A minibinder against a DUF1573 domain-containing protein

The binder covers a surface of strands and loops on its target, a DUF1573 domain-containing protein from Flavobacteriia. Aromatic and aliphatic side chains lie there beside a small polar patch. The binder is helical and 71 residues long. All structures and binding effects described here are computed, not measured.

Target sequence: MIKFTTMKKLVLLFILTITISACDFRKPDIANVRKTKMEIENPDRHYYPILRGSELSAEYKFYNRGNEPLIIYDVQASCGCIEIDFPSTSIGKDDFGFITLDYDSAKNIGYVEFYITIVANTEKDIFTTIKFDLNVVTSPHYTQDYEEIYLQRRKEKLAGEVDGDLTQQGYYVDEERTIR

Starting binder: PQYSPEVLELFEEYGGDPEFFEQQFRQMLEHFERRMKEFPDGNDPEFRRQMLPVYQQLFVRQFRREYGPPQ

Predicted starting complex, target first:
């Protein structure tokens, strides 16, 4: 009798413990919100060098490619040196918005790489990561030389494509491989 | 502070200054509270219960990237 009553208490406590632990390990999701698809133009970018103390403004155009309103809940960068602006209202089907990143290079020198995480009602994963990198230099001569080298290498990579214009945005993206 | 299992795993992985880790985590909680004020449902306990784990996982991702071992 005592052993039977004690076993029931242990089973009840075990069930309660398992339930609590399961909730702690679940992947976070934003339930009660319909999901959609987001497409970001040029999500991984390589900016041309800037002079230390300059600001870089990076603008990411994104589209709602799904059937529900796209809601951006937050955008966070890996560095406090980046100020972020993003739409506070939903983006309708087949419409677009912008995420603007303003990087202050005053405390950096050399190669820097920044990751930005977007929290949205996107299918499969509520987190979307975009990235940019650049070199921060101390001399205008280094900025000029590096820019010329990038343009030359980009022209060589785009030589086979007639429509491969360099943008005025001061960055390039990795060549996408469609084989396989 | 009350750490989720993932945040606790990160703390053990970090192995550095506990006060620095706690400061970074509290900054995340302060950001979470500011963002909740901007949502119509920011005071709803159910919404907050859903969103807090999202911010804790953001913290884990960013802290590991910034202060974790290089790969």

At the outset, the binder's second helix reaches target Y73, D74 and Q76 through H31 and R35. Its third helix lies across target P28, Y115, T117, V119, I126 and F127. Each round alters the binder and is compared with the working design, the best version up to that point.

In round 1, E66W taken on its own is predicted to disfavor binding. The glutamate, in the third helix, only grazes target S78, whereas the tryptophan hydrogen-bonds to S78 and rests against S78 and C79. The added contacts do not explain the decline, and E66 stays.

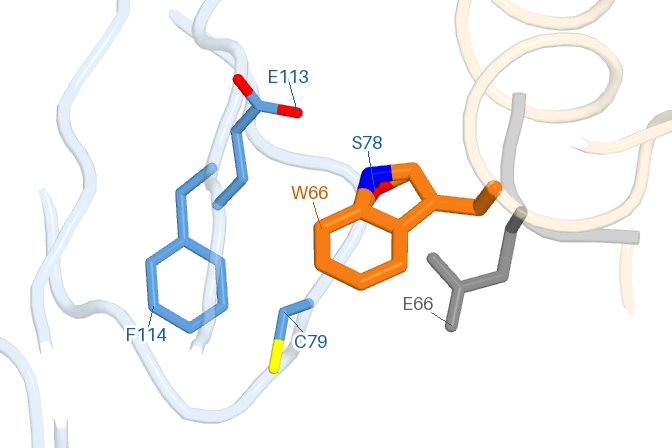
E66W beside target S78, C79, E113 and F114, with the old side chain gray, the new one orange and target residues blue. Each close-up shows one of several predicted models, with close polar atoms joined by dashes; the discussion ignores those that don't recur across predictions.

Round 2 modifies the binder through Q57E, and its predicted affinity rises. Both side chains lie against target P28 and F127 from the third helix. With shape and contacts so alike, the negative charge is the likely difference, though no new charged partner is evident. E57 enters the working design.

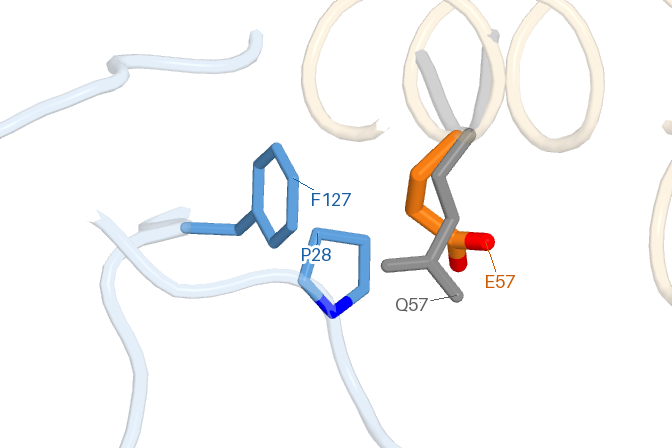
Q57E with target P28 and F127.

Against the working design, round 3's R35Y is predicted to bind far worse. The arginine hydrogen-bonds to the backbone of target Y73 and lies along D74, its salt-bridge partner in the starting model. The tyrosine variant cannot be placed reliably on the target. A rigid, neutral ring probably cannot replace a flexible, positive hydrogen-bond donor here, so R35 is kept.

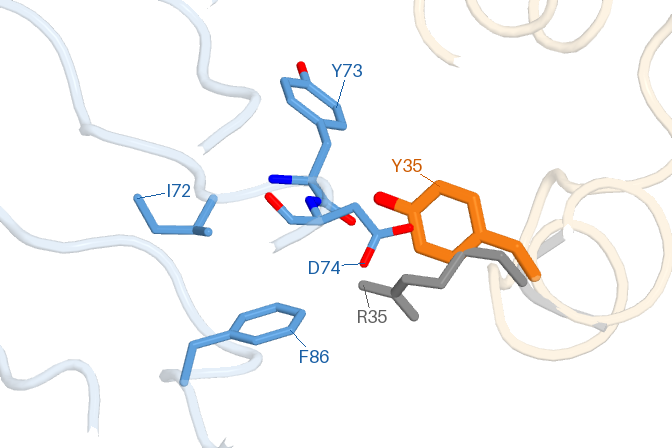
R35Y laid onto the earlier design's pose, near target I72, Y73, D74 and F86.

Round 4 brings E57L, which seems to hurt predicted binding severely. Leucine touches the same target residues as glutamate, P28 and F127. Although these nonpolar neighbors might seem to suit it, the result suggests that the carboxylate supplies something the contacts do not show. E57 remains.

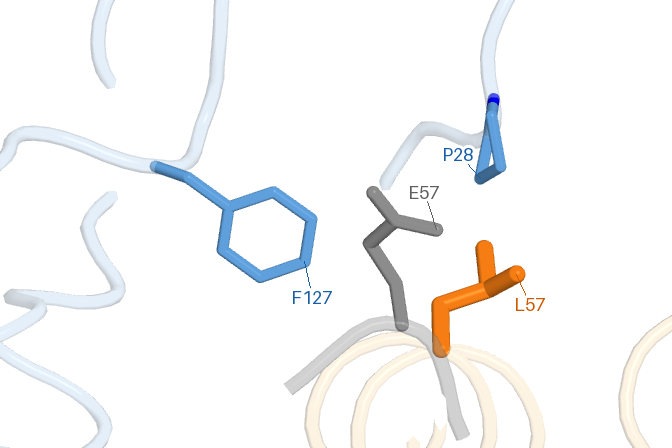
E57L with target P28 and F127.

By itself, R65Y in round 5 appears to favor binding in the model. The arginine, late in the third helix, leans on target Y115 and hydrogen-bonds to T117. Tyrosine gives up that bond but meets both Y115 and S78, while binder Q62 gains contact with target Q76 and A77, including a hydrogen bond to the Q76 backbone. The ring may seat this end of the helix more snugly. Y65 is carried forward.

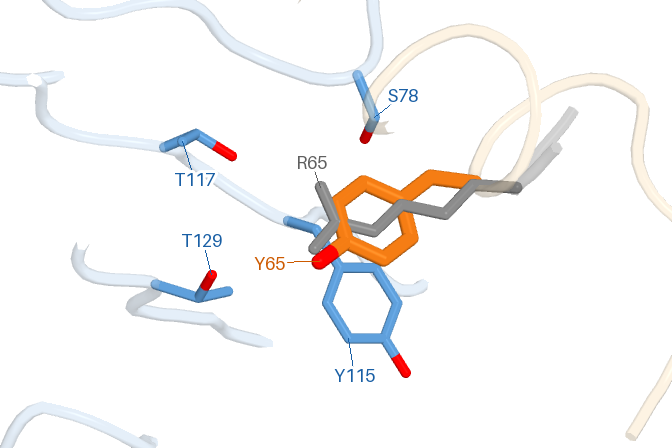
R65Y among target S78, Y115, T117 and T129.

Round 6 changes the binder through Y3S, M28E and F39L together, and computed affinity goes up. Position 3, in the opening loop, has no lasting target contact either way. In the second helix, E28 accepts a hydrogen bond from target Q76, where methionine had no stable partner. Loop residue L39 keeps the contact that phenylalanine made with target Y73.

The binder also shifts. Its V7 now meets I15, and its F11 meets K8 and V11, on the target's N-terminal helix. Meanwhile binder E57 leaves target P28, and binder Q62 loses a hydrogen bond to target T117. No single substitution can be credited from this round, and all three join the working design.

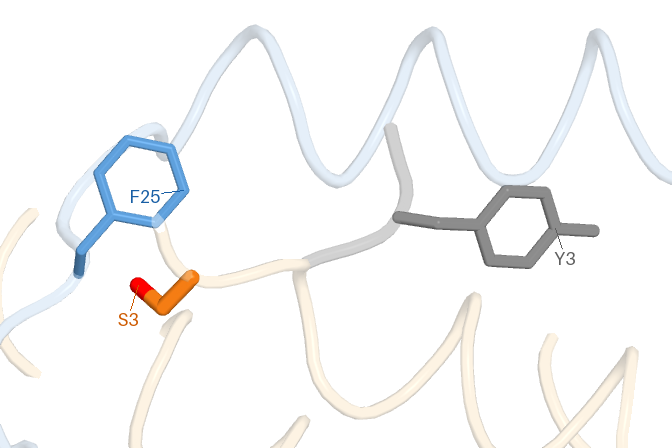
Y3S near target F25, with the old binder laid onto the new pose.

Compared with this working design, E57M in round 7 is expected to bind worse. Glutamate now touches only target F127, and methionine reaches P28 as well. As with leucine, nonpolar contact apparently fails to make up for the lost charge, so the substitution is dropped.

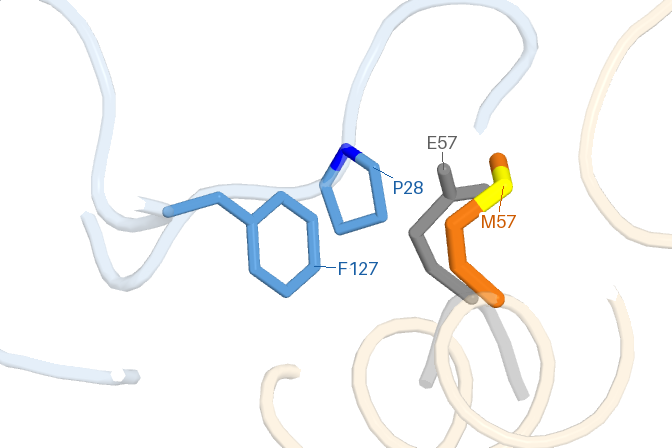
E57M with target P28 and F127.

Round 8 combines L8Y, F11L and Q56W, a set that seems to harm binding in the prediction. Beforehand, L8 in the binder's first helix nestles against target L12 and I15, and F11 covers K8, V11, L12 and I15. Binder Q56 just brushes target I18, T19 and A22. Afterward the pose shifts, none of the three new side chains holds a contact, and binder P18 loses target F4, M7 and K8. Disrupted packing along the target helix is a plausible cause, but the blame cannot be divided. None is kept.

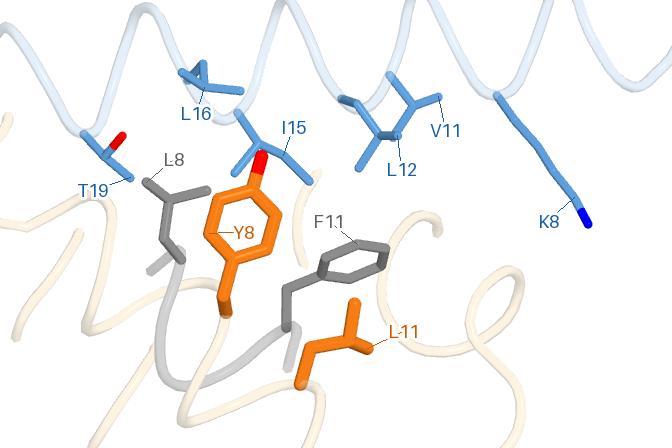
F11L and L8Y beside target K8, V11, L12, I15, L16 and T19.

In round 9, E57V alone is predicted to disfavor binding strongly. Valine touches target F25 and P28 in addition to F127. Elsewhere the binder gains some contacts, including L8 with target L16, but F47 loses target I30 and P53 loses target P28. Valine's poor fit to helices may add to the cost of removing the charge, a cost shared with leucine and methionine. E57 stays.

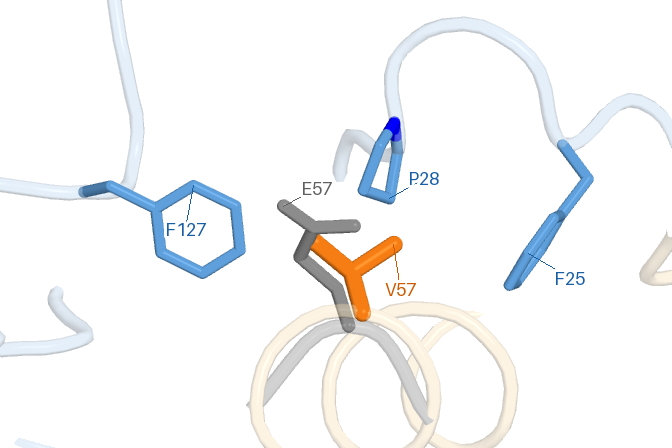
E57V with target F25, P28 and F127.

With S3Y, round 10 restores the original tyrosine, and predicted affinity holds steady. Neither residue has a persistent target contact. The pose moves, with binder V7 losing target I15 and binder F11 losing K8 and V11, so those particular contacts look dispensable. The gain in round 6 therefore probably comes from M28E, F39L or both. The working design keeps S3.

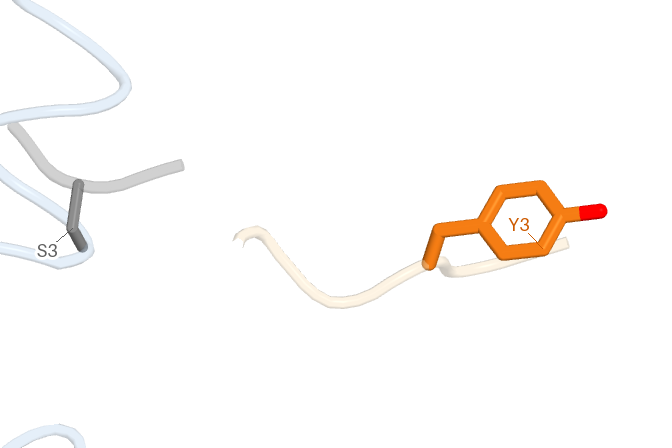
S3Y with the old binder laid onto the new pose and no target residue close enough to draw.

Round 11 makes P1S, F25Y and Q62M, and the variant is modelled to bind about as well as the working design. At the binder's tip, serine skims target F25, where proline had no firm contact. Binder Y25, in the second helix, keeps target F14 and I18 and adds I15. In the third helix, M62 settles onto target Q76, A77 and S78, which glutamine touches only lightly. The added contact brings no net benefit, and the set is left out.

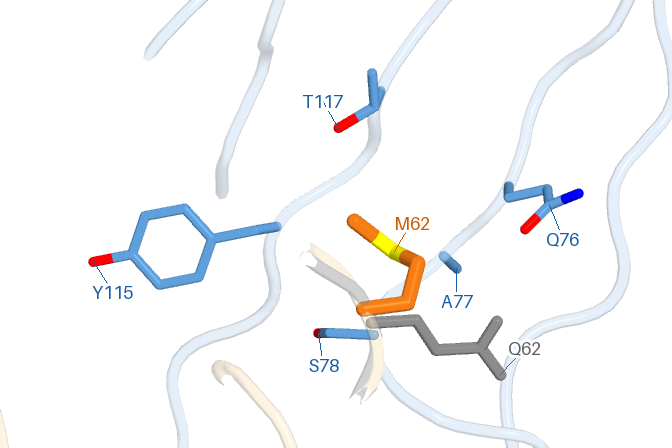
Q62M among target Q76, A77, S78, Y115 and T117.

Round 12 isolates Q62M, which seems not to matter for predicted binding. Methionine again fits more closely than glutamine against target Q76, A77 and S78. It is thus unlikely to be masking a large effect of the other two substitutions in round 11. Q62 is retained.

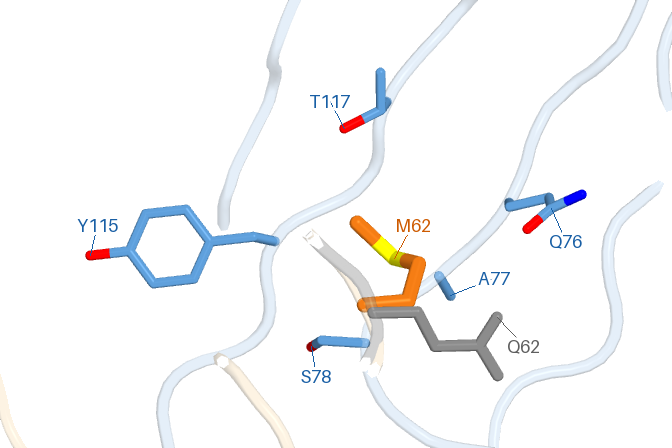
Q62M as a single substitution, with target Q76, A77, S78, Y115 and T117.

On its own, round 13's E22Q appears neutral for computed binding. Both side chains, in the second helix, rest on target V11 and F14. Binder L8 gains target L16, while binder R26 loses F14. Unlike at position 57, the charge seems unimportant here, and E22 is left in place.

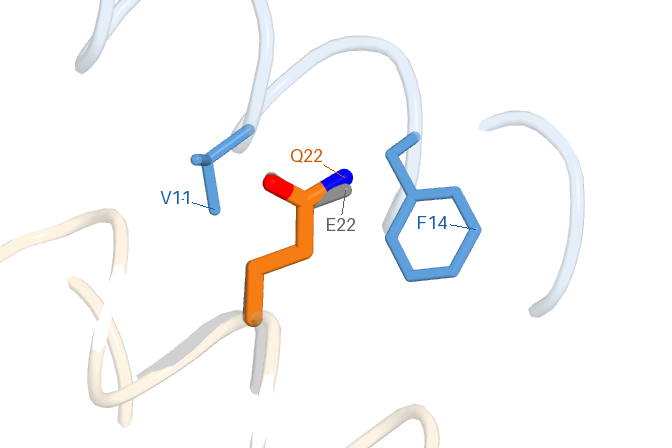
E22Q with target V11 and F14.

Round 14 alters the binder through R35L, and predicted affinity falls sharply. Leucine still touches target D74, but loses the arginine's hydrogen bond to the Y73 backbone and its contact with F86. Binder F47 and L58 also part from target I30 and F127, respectively, and gains at binder H31, E57 and Q62 do not compensate. Together with the tyrosine result, this points to a need for arginine's reach and polar head. R35 stays.

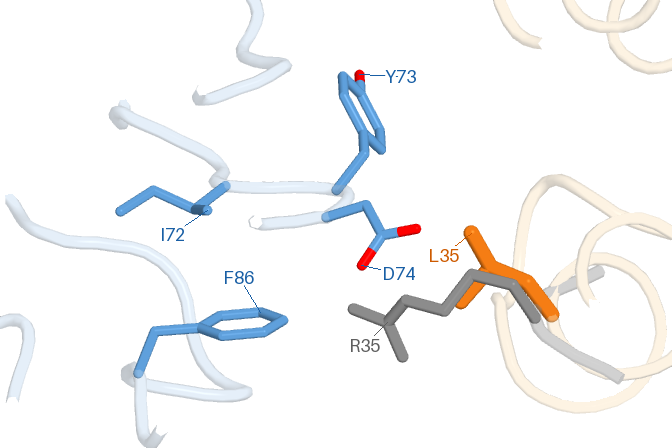
R35L near target I72, Y73, D74 and F86.

Set against the working design, D17E in round 15 is expected to bind about equally well. Either acid, in the loop before the second helix, makes only glancing contact with target F4, although binder P5 picks up target F25. An extra methylene at this edge seems to change little, and D17 is kept.

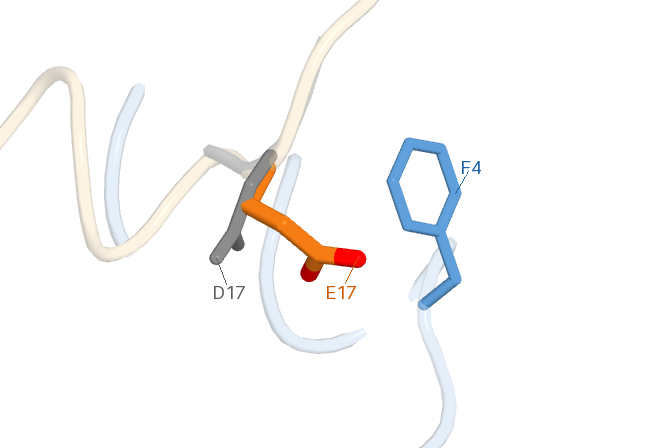
D17E near target F4.

The best design overall is the one from round 6, carrying Y3S, M28E, F39L, Q57E and R65Y. It is predicted to bind far better than the starting binder, with a confidently modelled interface.

Final binder: PQSSPEVLELFEEYGGDPEFFEQQFRQELEHFERRMKELPDGNDPEFRRQMLPVYQELFVRQFRYEYGPPQ

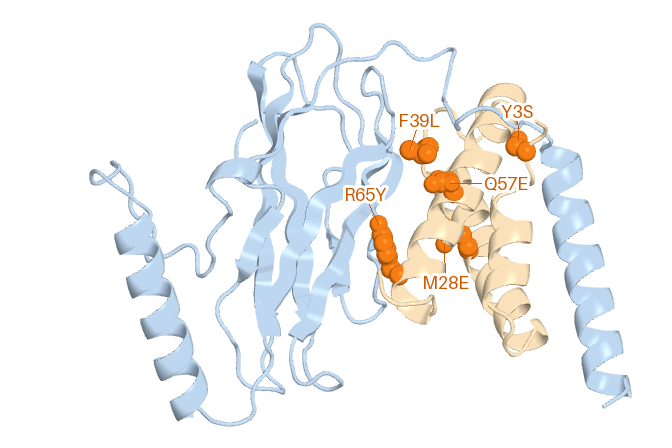
The final complex, with the target pale blue, the binder pale orange and side chains that differ from the start as orange spheres.

The predictions favor a binder that meets the target's polar patch with polar partners. Arginine at binder position 35 is preferred beside target Y73 and D74, and H31 and Y55 also hydrogen-bond to D74. E28 serves target Q76, although its benefit is not separated from that of L39. Along the third helix, the models favor glutamate at 57 beside target F127 and tyrosine at 65 against S78 and Y115. Nonpolar V54 and L58, never varied, cover target V119 and F127. Binder L8, F11 and F25 offer hydrophobic side chains to the target's N-terminal helix, though the evidence for their importance is weaker.

Binder positions 3, 17, 22 and 62 tolerate the alternatives tried. The predictions argue against tyrosine or leucine at 35, hydrophobic residues at 57, tryptophan at 66, and the combination of L8Y, F11L and Q56W. On this surface, extra contact alone is a poor guide to better predicted binding.